Q: The target is a TNase-like domain-containing protein from Sphingomonadaceae: MPSTKSPHERAMVANADDILNANFALCDGPVRNNCVVDGDTIWFEGRKIRIADINTPETHEAQCEQERELGVKAKMRLLALLNMGNFSLKNIDRDTDQYDRDLRIIIRGGDSIGEKLVDEGLAEKWQGYRRSWC

The starting nanobody, numbered sequentially rather than by an antibody scheme, is: QVQLQESGGGSVQPGGSLTLSCAASGYTSDNYIFGWFRQAPGKENEGVAAIDLRYNVTTYADSVKGRFTISRDNAKDTVYLRMNSLKPEDTAIYYCASFEISGALADSELYWGQGTQVTVSS

The two are predicted to dock like this:
């Protein structure tokens, strides 16, 4: 069936390689199993994961109101995407960062969920440092 | 133009229930995320629950799972937050918020309602 939607509006469809799932929450309590911290950081099965291919605007430590609002959108969008269906995790060369977070790329249907956030204007590709969102 | 109006706040004793409503107008598709946020005295605004209108994907803060339910009524353009087993720590101003998931999301506006007070005390 042909799609009339722009690439940014297409649903991400899981394939047979995508076997992971969880009911993700917004992180706010002391117990962290499956929850989203912000648009580039989650807890999955009790492990803190940094989504390695992107940076997103901050919410709690935002430098300005524009950054805070973009961060809210990025966080809510990631939550919705994760809870829509199965996904997989792709390792990169480095397994953890200096804060002991697992470095992973989140995949659905062969495509990065992080890159979808980039395409939607809610993230930037990771470049070794953070841009200003203000 | 999306416009949001919250209602249903009030005072209850611990263990009580309230249902908040967010009357929404001006959206022309189901490609929106709606969320409930809250701000307690002296604290930052934080997310409570959200729903993706197109796929009906719901999410909750860990502190409210099992007690709060977000839902919608397509016929009345209303998003609800049913709150059961309320605790004093749920005391806050509750806000409805929404944004469209089409085009460049960085450019879509994040719409906020005016807020409704929920107070849980004995």
């Amino acid at each position: 069936m042909p799609s009339t939607k722009s690439p940014h509006e297409r649903a991400m469809v899981a394939n047979a390689d995508d076997i992971l799932n969880a009911n993700f929450a917004l992180c706010d309590g002391p117990v962290r199993n499956n929850c989203v911290v912000d648009g580039d950081t989650i807890w999955f099965e009790g492990r803190k994961i940094r989504i390695a291919d992107i940076n997103t605007p901050e919410t709690h430590e935002a430098q300005c109101e524009q950054e805070r609002e973009l961060g809210v959108k990025a966080k809510m969008r990631l939550l919705a995407l994760l809870n829509m269906g199965n996904f997989s995790l792709k390792n990169i060369d480095r397994d953890t960062d200096q804060y002991d977070r697992d470095l992973r790329i989140i995949i659905r249907g062969g495509d990065s969920i992080g890159e979808k956030l980039v395409d939607e204007g809610l993230a930037e590709k990771w470049q070794g440092y953070r841009r200003s969102w203000c | 133009q999306v416009q949001l109006q919250e209602s249903g706040g009030g005072s209850v004793q611990p263990g009580g229930s309230l249902t908040l409503s967010c009357a929404a107008s001006g959206y022309t598709s189901d490609n929106y995320i709606f969320g409930w946020f809250r701000q307690a005295p002296g604290k930052e605004n934080e997310g409570v629950a959200a729903i993706d209108l197109r796929y009906n994907v719901t999410t909750y803060a860990d502190s409210v799972k099992g007690r709060f339910t977000i839902s919608r009524d397509n016929a009345k353009d209303t998003v609800y937050l049913r709150m059961n087993s309320l605790k004093p720590e749920d005391t806050a101003i509750y806000y409805c918020a929404s944004f469209e998931i089409s085009g460049a999301l960085a450019d879509s506006e994040l719409y906020w309602g005016q807020g409704t007070q929920v107070t849980v005390s004995s």

A: All structures and binding outcomes here are computed predictions, not measurements.

Q: The binder's Thr58, in CDR2, only grazes target Asn83. Would you expect T58S to help it engage the target?

A: No, predicted engagement seems unaffected. Ser58 has no lasting contact with the target, so the lost methyl group probably contributes little. Elsewhere, the backbone of binder Ala106 gains a hydrogen bond to target Lys73. The starting design remains the parent, the best so far and the basis for the next change.

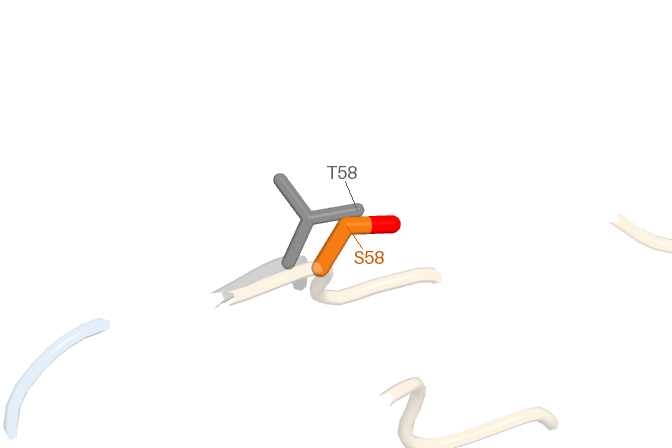
T58S is shown with the old side chain gray and the new one orange; target residues, blue in close-ups, are too distant to appear here. Each close-up shows one of several predicted models, with close polar atoms joined by dashes; the text goes by what most predictions agree on, which may be fewer bonds.

Q: Binder Tyr55 rests on target Met84, and Phe99, in CDR3, lies against target Lys73 and Met76. What happens to binding with Y55N+F99M?

A: Predicted binding decreases sharply, and the design is dropped. No reliable pose emerges, so there are no new contacts to read. Losing two aromatic rings may remove important packing, but neither change can be blamed alone.

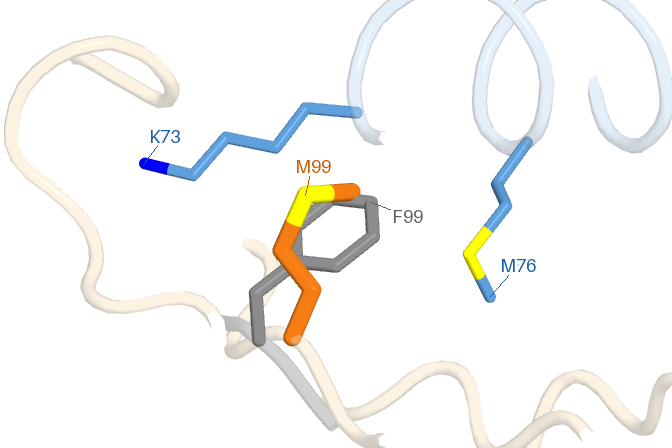
F99M is shown with target Lys73 and Met76.

Q: F99S+I101E replaces that same Phe99 along with its CDR3 neighbor Ile101, which leans on target Arg77. Does this damage binding?

A: It does; modelled binding suffers badly, and the parent stays. Glutamate could in principle pair with arginine, but there is no dependable pose to show it. Trading two hydrophobic side chains for polar ones probably weakens packing along the target helix.

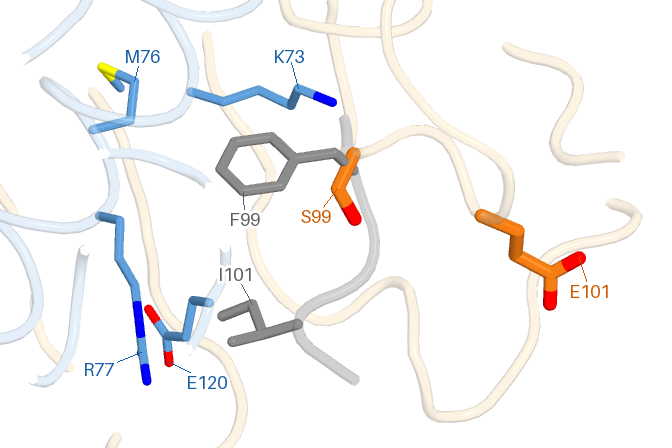
F99S+I101E is laid onto the parent's pose beside target Lys73, Met76, Arg77 and Glu120.

Q: In CDR2, Thr59 touches target Leu79 and Asn83, while binder Ile101 again meets target Arg77. Would T59W+I101H bind weaker than the parent, or stronger?

A: Weaker, the prediction says, so it is not kept. Trp59 reaches target Leu26, Met76 and Leu79 but leaves Asn83, and His101 still meets Arg77. Packing is lost between binder Ala61 and target Asp28, and between binder Leu105 and target Leu122. The bulky indole may shift the binder, though histidine could also be responsible.

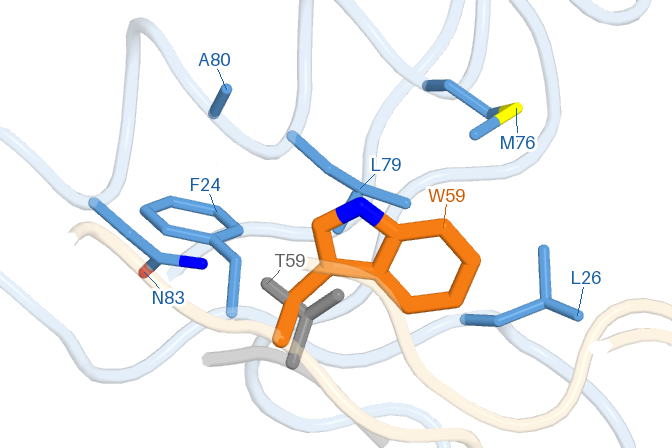
T59W is shown among target Phe24, Leu26, Met76, Leu79, Ala80 and Asn83.

Q: Val57, also in CDR2, sits against target Asn83 and Met84, next to Thr59's contacts. Would you expect V57G+T59V to help?

A: No, it is predicted to hinder engagement greatly, and the parent stands. Val59 keeps threonine's contacts with target Leu79 and Asn83, whereas Gly57 loses its hold. A new hydrogen bond from binder Ser108 to target Lys73 does not compensate. Glycine, which removes packing and loosens the backbone, is the likelier cause, but the pair does not isolate it.

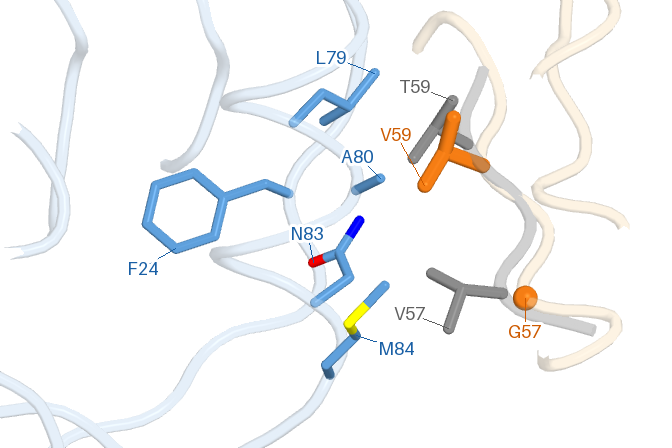
V57G+T59V is shown with target Phe24, Leu79, Ala80, Asn83 and Met84.

Q: Suppose F99S comes alone, removing the binder's ring from target Lys73 and Met76. What happens to binding?

A: Computed binding decreases steeply, with no trustworthy pose, so Phe99 stays. This time the position is isolated. The ring probably covers the methionine and the hydrocarbon stem of the lysine, a surface that small, polar serine cannot cover.

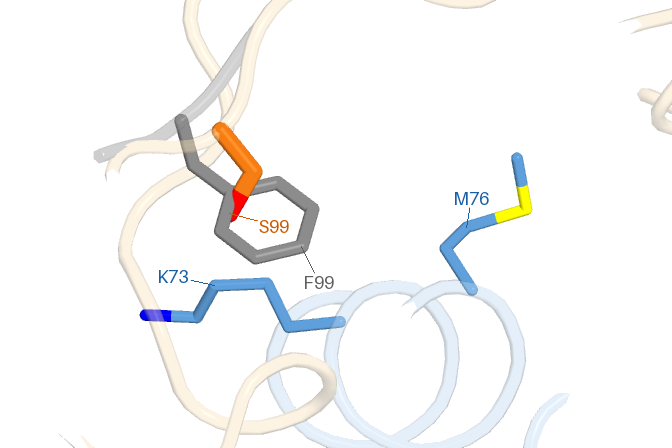
F99S is overlaid on the parent's pose beside target Lys73 and Met76.

Q: Leu105, in CDR3, contacts target Arg77, Glu120 and Leu122, and its backbone hydrogen-bonds to Lys73 and to the backbone of Glu120. Assess whether L105A damages binding.

A: It doesn't; predicted binding improves, and this design becomes the parent. Ala105 keeps both hydrogen bonds and the packing against Glu120 and Leu122, giving up only Arg77. The backbone seems to do the main work here, and a smaller side chain may let it settle more easily.

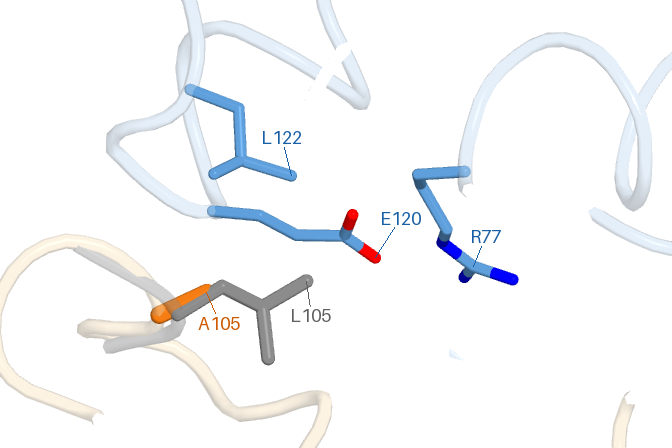
L105A is shown with target Arg77, Glu120 and Leu122.

Q: Ile33, in CDR1, lies on target Met76 and Arg77, beside the Lys73 and Met76 patch under binder Phe99. Would I33Q+F99Q bind weaker than the new parent, or stronger?

A: Much weaker, by prediction, and it is discarded. The binder cannot be placed with confidence. Polar amides probably suit the surface around Met76 poorly. Since replacing Phe99 alone can be so costly, the share due to Ile33 is unknown.

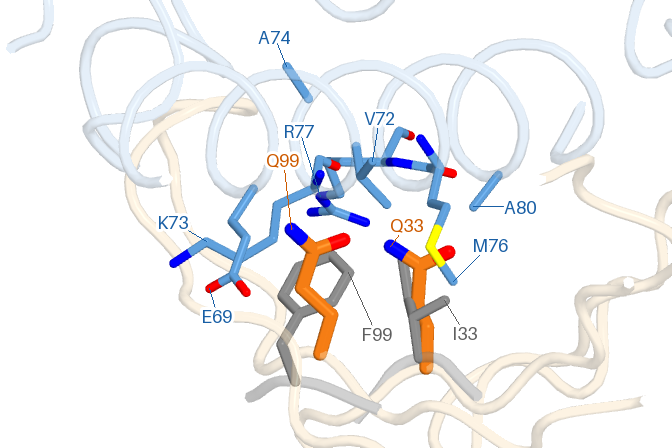
I33Q+F99Q is laid onto the parent's pose near target residues including Val72, Lys73, Met76 and Arg77.

Q: Arg54, in CDR2, has no consistent contact with the target. Would you expect R54N to help?

A: No, modelled engagement is about the same, and the parent keeps Arg54. Asn54 just brushes target Glu9, which fits a position at the edge of the interface.

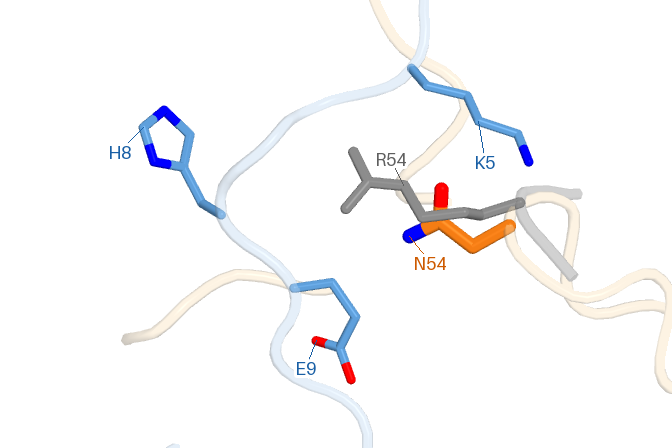
R54N is shown with target Lys5, His8 and Glu9.

Q: In CDR3, Ile101 touches target Arg77, while Ala106 touches target Gly121 and bonds backbone to backbone with Glu120. What happens to binding with I101V+A106G?

A: Predicted binding increases, and both changes pass into the parent. Val101 still rests on Arg77. Gly106 loses the Gly121 contact, keeps the Glu120 bond and adds a backbone hydrogen bond to target Lys73. Binder Arg54 also now packs and forms a salt bridge with target Glu9. Smaller residues may let the loop fit more closely, though neither change can take sole credit. The Lys73 bond is unlikely to be the whole explanation, since it also appears with T58S without benefit.

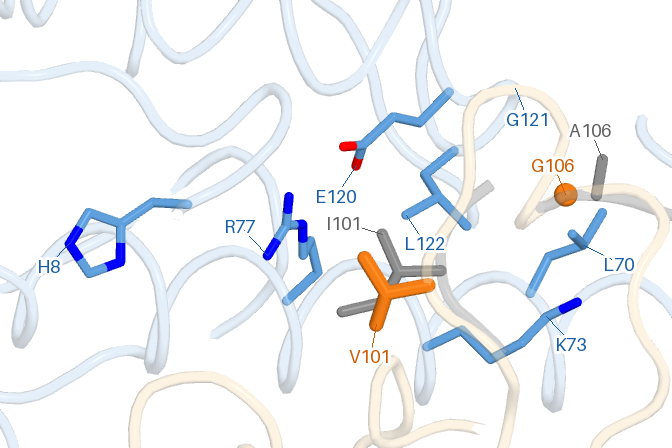
I101V+A106G is shown with target residues including Lys73, Arg77, Glu120 and Gly121.

Q: Asn31, in CDR1, skims target Glu9. Binder Ala105 touches target Leu122 and holds its backbone bonds to Lys73 and Glu120. Does N31M+A105F damage binding?

A: It does; binding is expected to suffer severely, so the parent is retained. No credible pose remains to inspect. A phenyl ring crowding the loop would fit alanine's advantage over leucine at this position, but Met31 may contribute too.

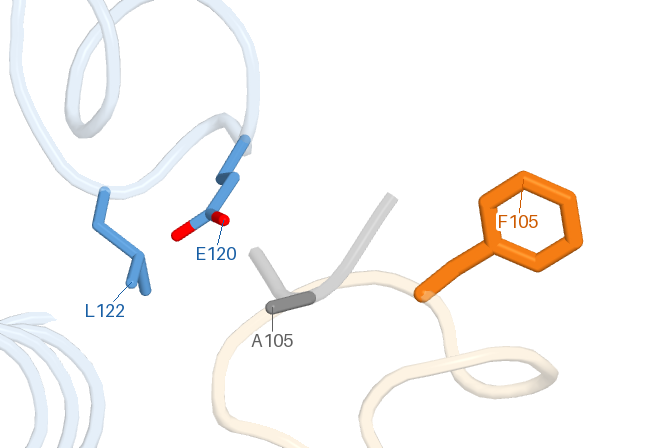
A105F is overlaid on the parent's pose beside target Glu120 and Leu122.

Q: Ala104, in CDR3, hardly reaches target Glu120. Would A104K bind weaker than the parent, or stronger?

A: Probably neither; the predictions are roughly equal, and Ala104 stays. Lys104 only grazes target Asp119, Glu120 and Gly121, forming no salt bridge. Binder Tyr55 gains contact with target Met12, and binder Thr59 touches target Ala25 and hydrogen-bonds to Asn83. Meanwhile, binder Arg54 loses its packing and salt bridge with target Glu9. These shifts may cancel, or each may matter little.

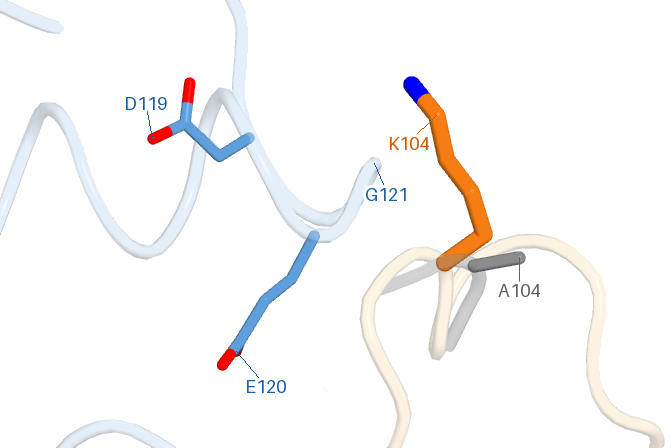
A104K is shown with target Asp119, Glu120 and Gly121.

Q: In the same loop, Gly103 lightly touches target Asp119 and Glu120, and Asp107 brushes target Lys73. Would you expect G103Y+D107Y to help?

A: No, it should hinder engagement badly, according to the prediction, and it is set aside. With no convincing pose, contacts cannot explain the loss. Two large rings may crowd the target or reshape the loop, even though the residues they replace make little contact.

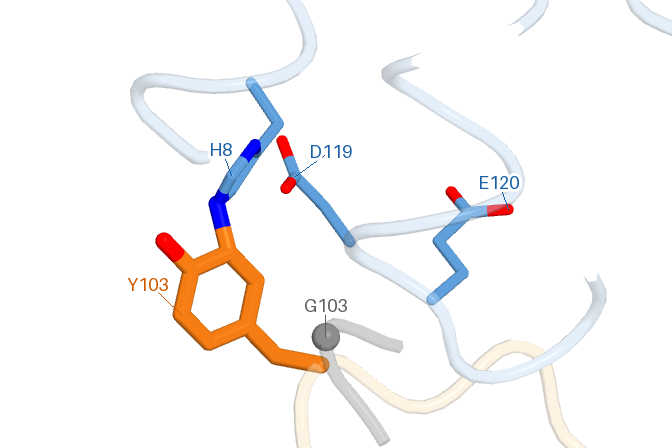
G103Y is shown with target His8, Asp119 and Glu120.

Q: The backbone of binder Gly106 hydrogen-bonds to target Lys73 and Glu120. What happens to binding with G106P?

A: Modelled binding decreases greatly, so glycine stays. Pro106 touches target Gly121 but loses both bonds, and a backbone bond between binder Asp62 and target Leu26 also disappears. Proline has no amide hydrogen to donate and restricts backbone angles, which probably spoils the loop's fit.

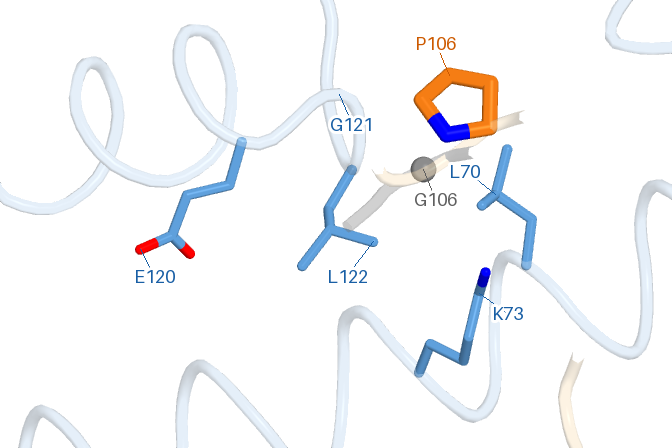
G106P is shown with target Leu70, Lys73, Glu120, Gly121 and Leu122.

Q: Binder Phe99 covers target Lys73 and Met76, and the backbone of Ser108, in CDR3, bonds to that same lysine. Assess whether F99H+S108A damages binding.

A: It does; computed binding suffers heavily, no reliable pose is found, and the parent holds. Alanine could in principle keep a backbone bond, so the smaller, more polar histidine ring is the stronger suspect, although the two changes are not separated.

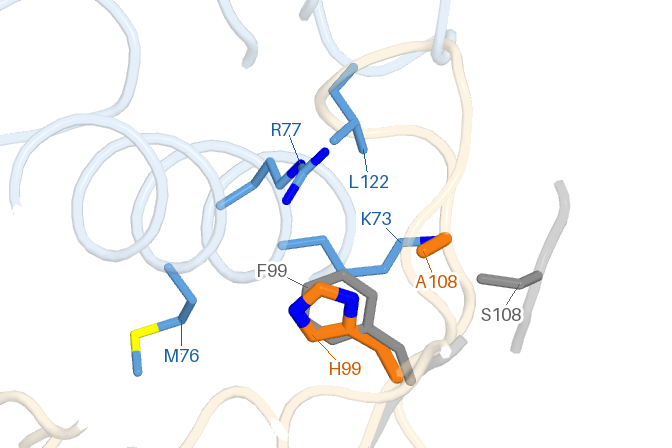
F99H+S108A is laid onto the parent's pose beside target Lys73, Met76, Arg77 and Leu122.

Q: Which design is best overall?

A: The one carrying I101V+L105A+A106G, which has a confidently modelled interface and is predicted to bind better than the start: QVQLQESGGGSVQPGGSLTLSCAASGYTSDNYIFGWFRQAPGKENEGVAAIDLRYNVTTYADSVKGRFTISRDNAKDTVYLRMNSLKPEDTAIYYCASFEVSGAAGDSELYWGQGTQVTVSS

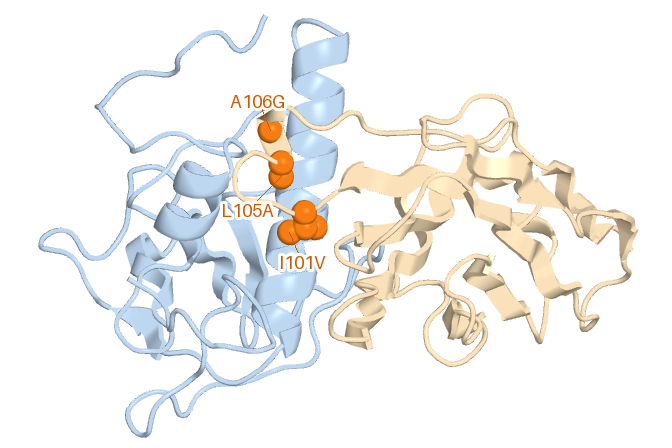
The final complex is shown with the target pale blue, the binder pale orange and the side chains that differ from the start as orange spheres.

Q: What does this target want from a binder?

A: The predictions favor hydrophobic cover along the target helix from Glu69 to Met84. Binder Phe99 has the clearest support, as every design replacing it fares far worse. Binder Ile33 and Phe37 join it around target Met76, with Leu110 on target Val72 and Val101 on target Arg77. Further along, binder Tyr55, Val57 and Thr59 cover target Leu79, Asn83 and Met84.

They also favor a compact CDR3 whose backbone can bond to target Lys73 and Glu120, with alanine at 105 and glycine at 106 in the best design. Binder Tyr60 to Ser63 add hydrogen bonds to target Leu26 and Asp28, though no change tests them. Binder positions 54, 58 and 104 tolerate the changes tried without gain.

The predictions argue against replacing Phe99 or putting proline at 106. Less certainly, because the evidence comes from paired changes, they disfavor stripping the side chain from Val57 or adding large rings at 59, 103, 105 or 107.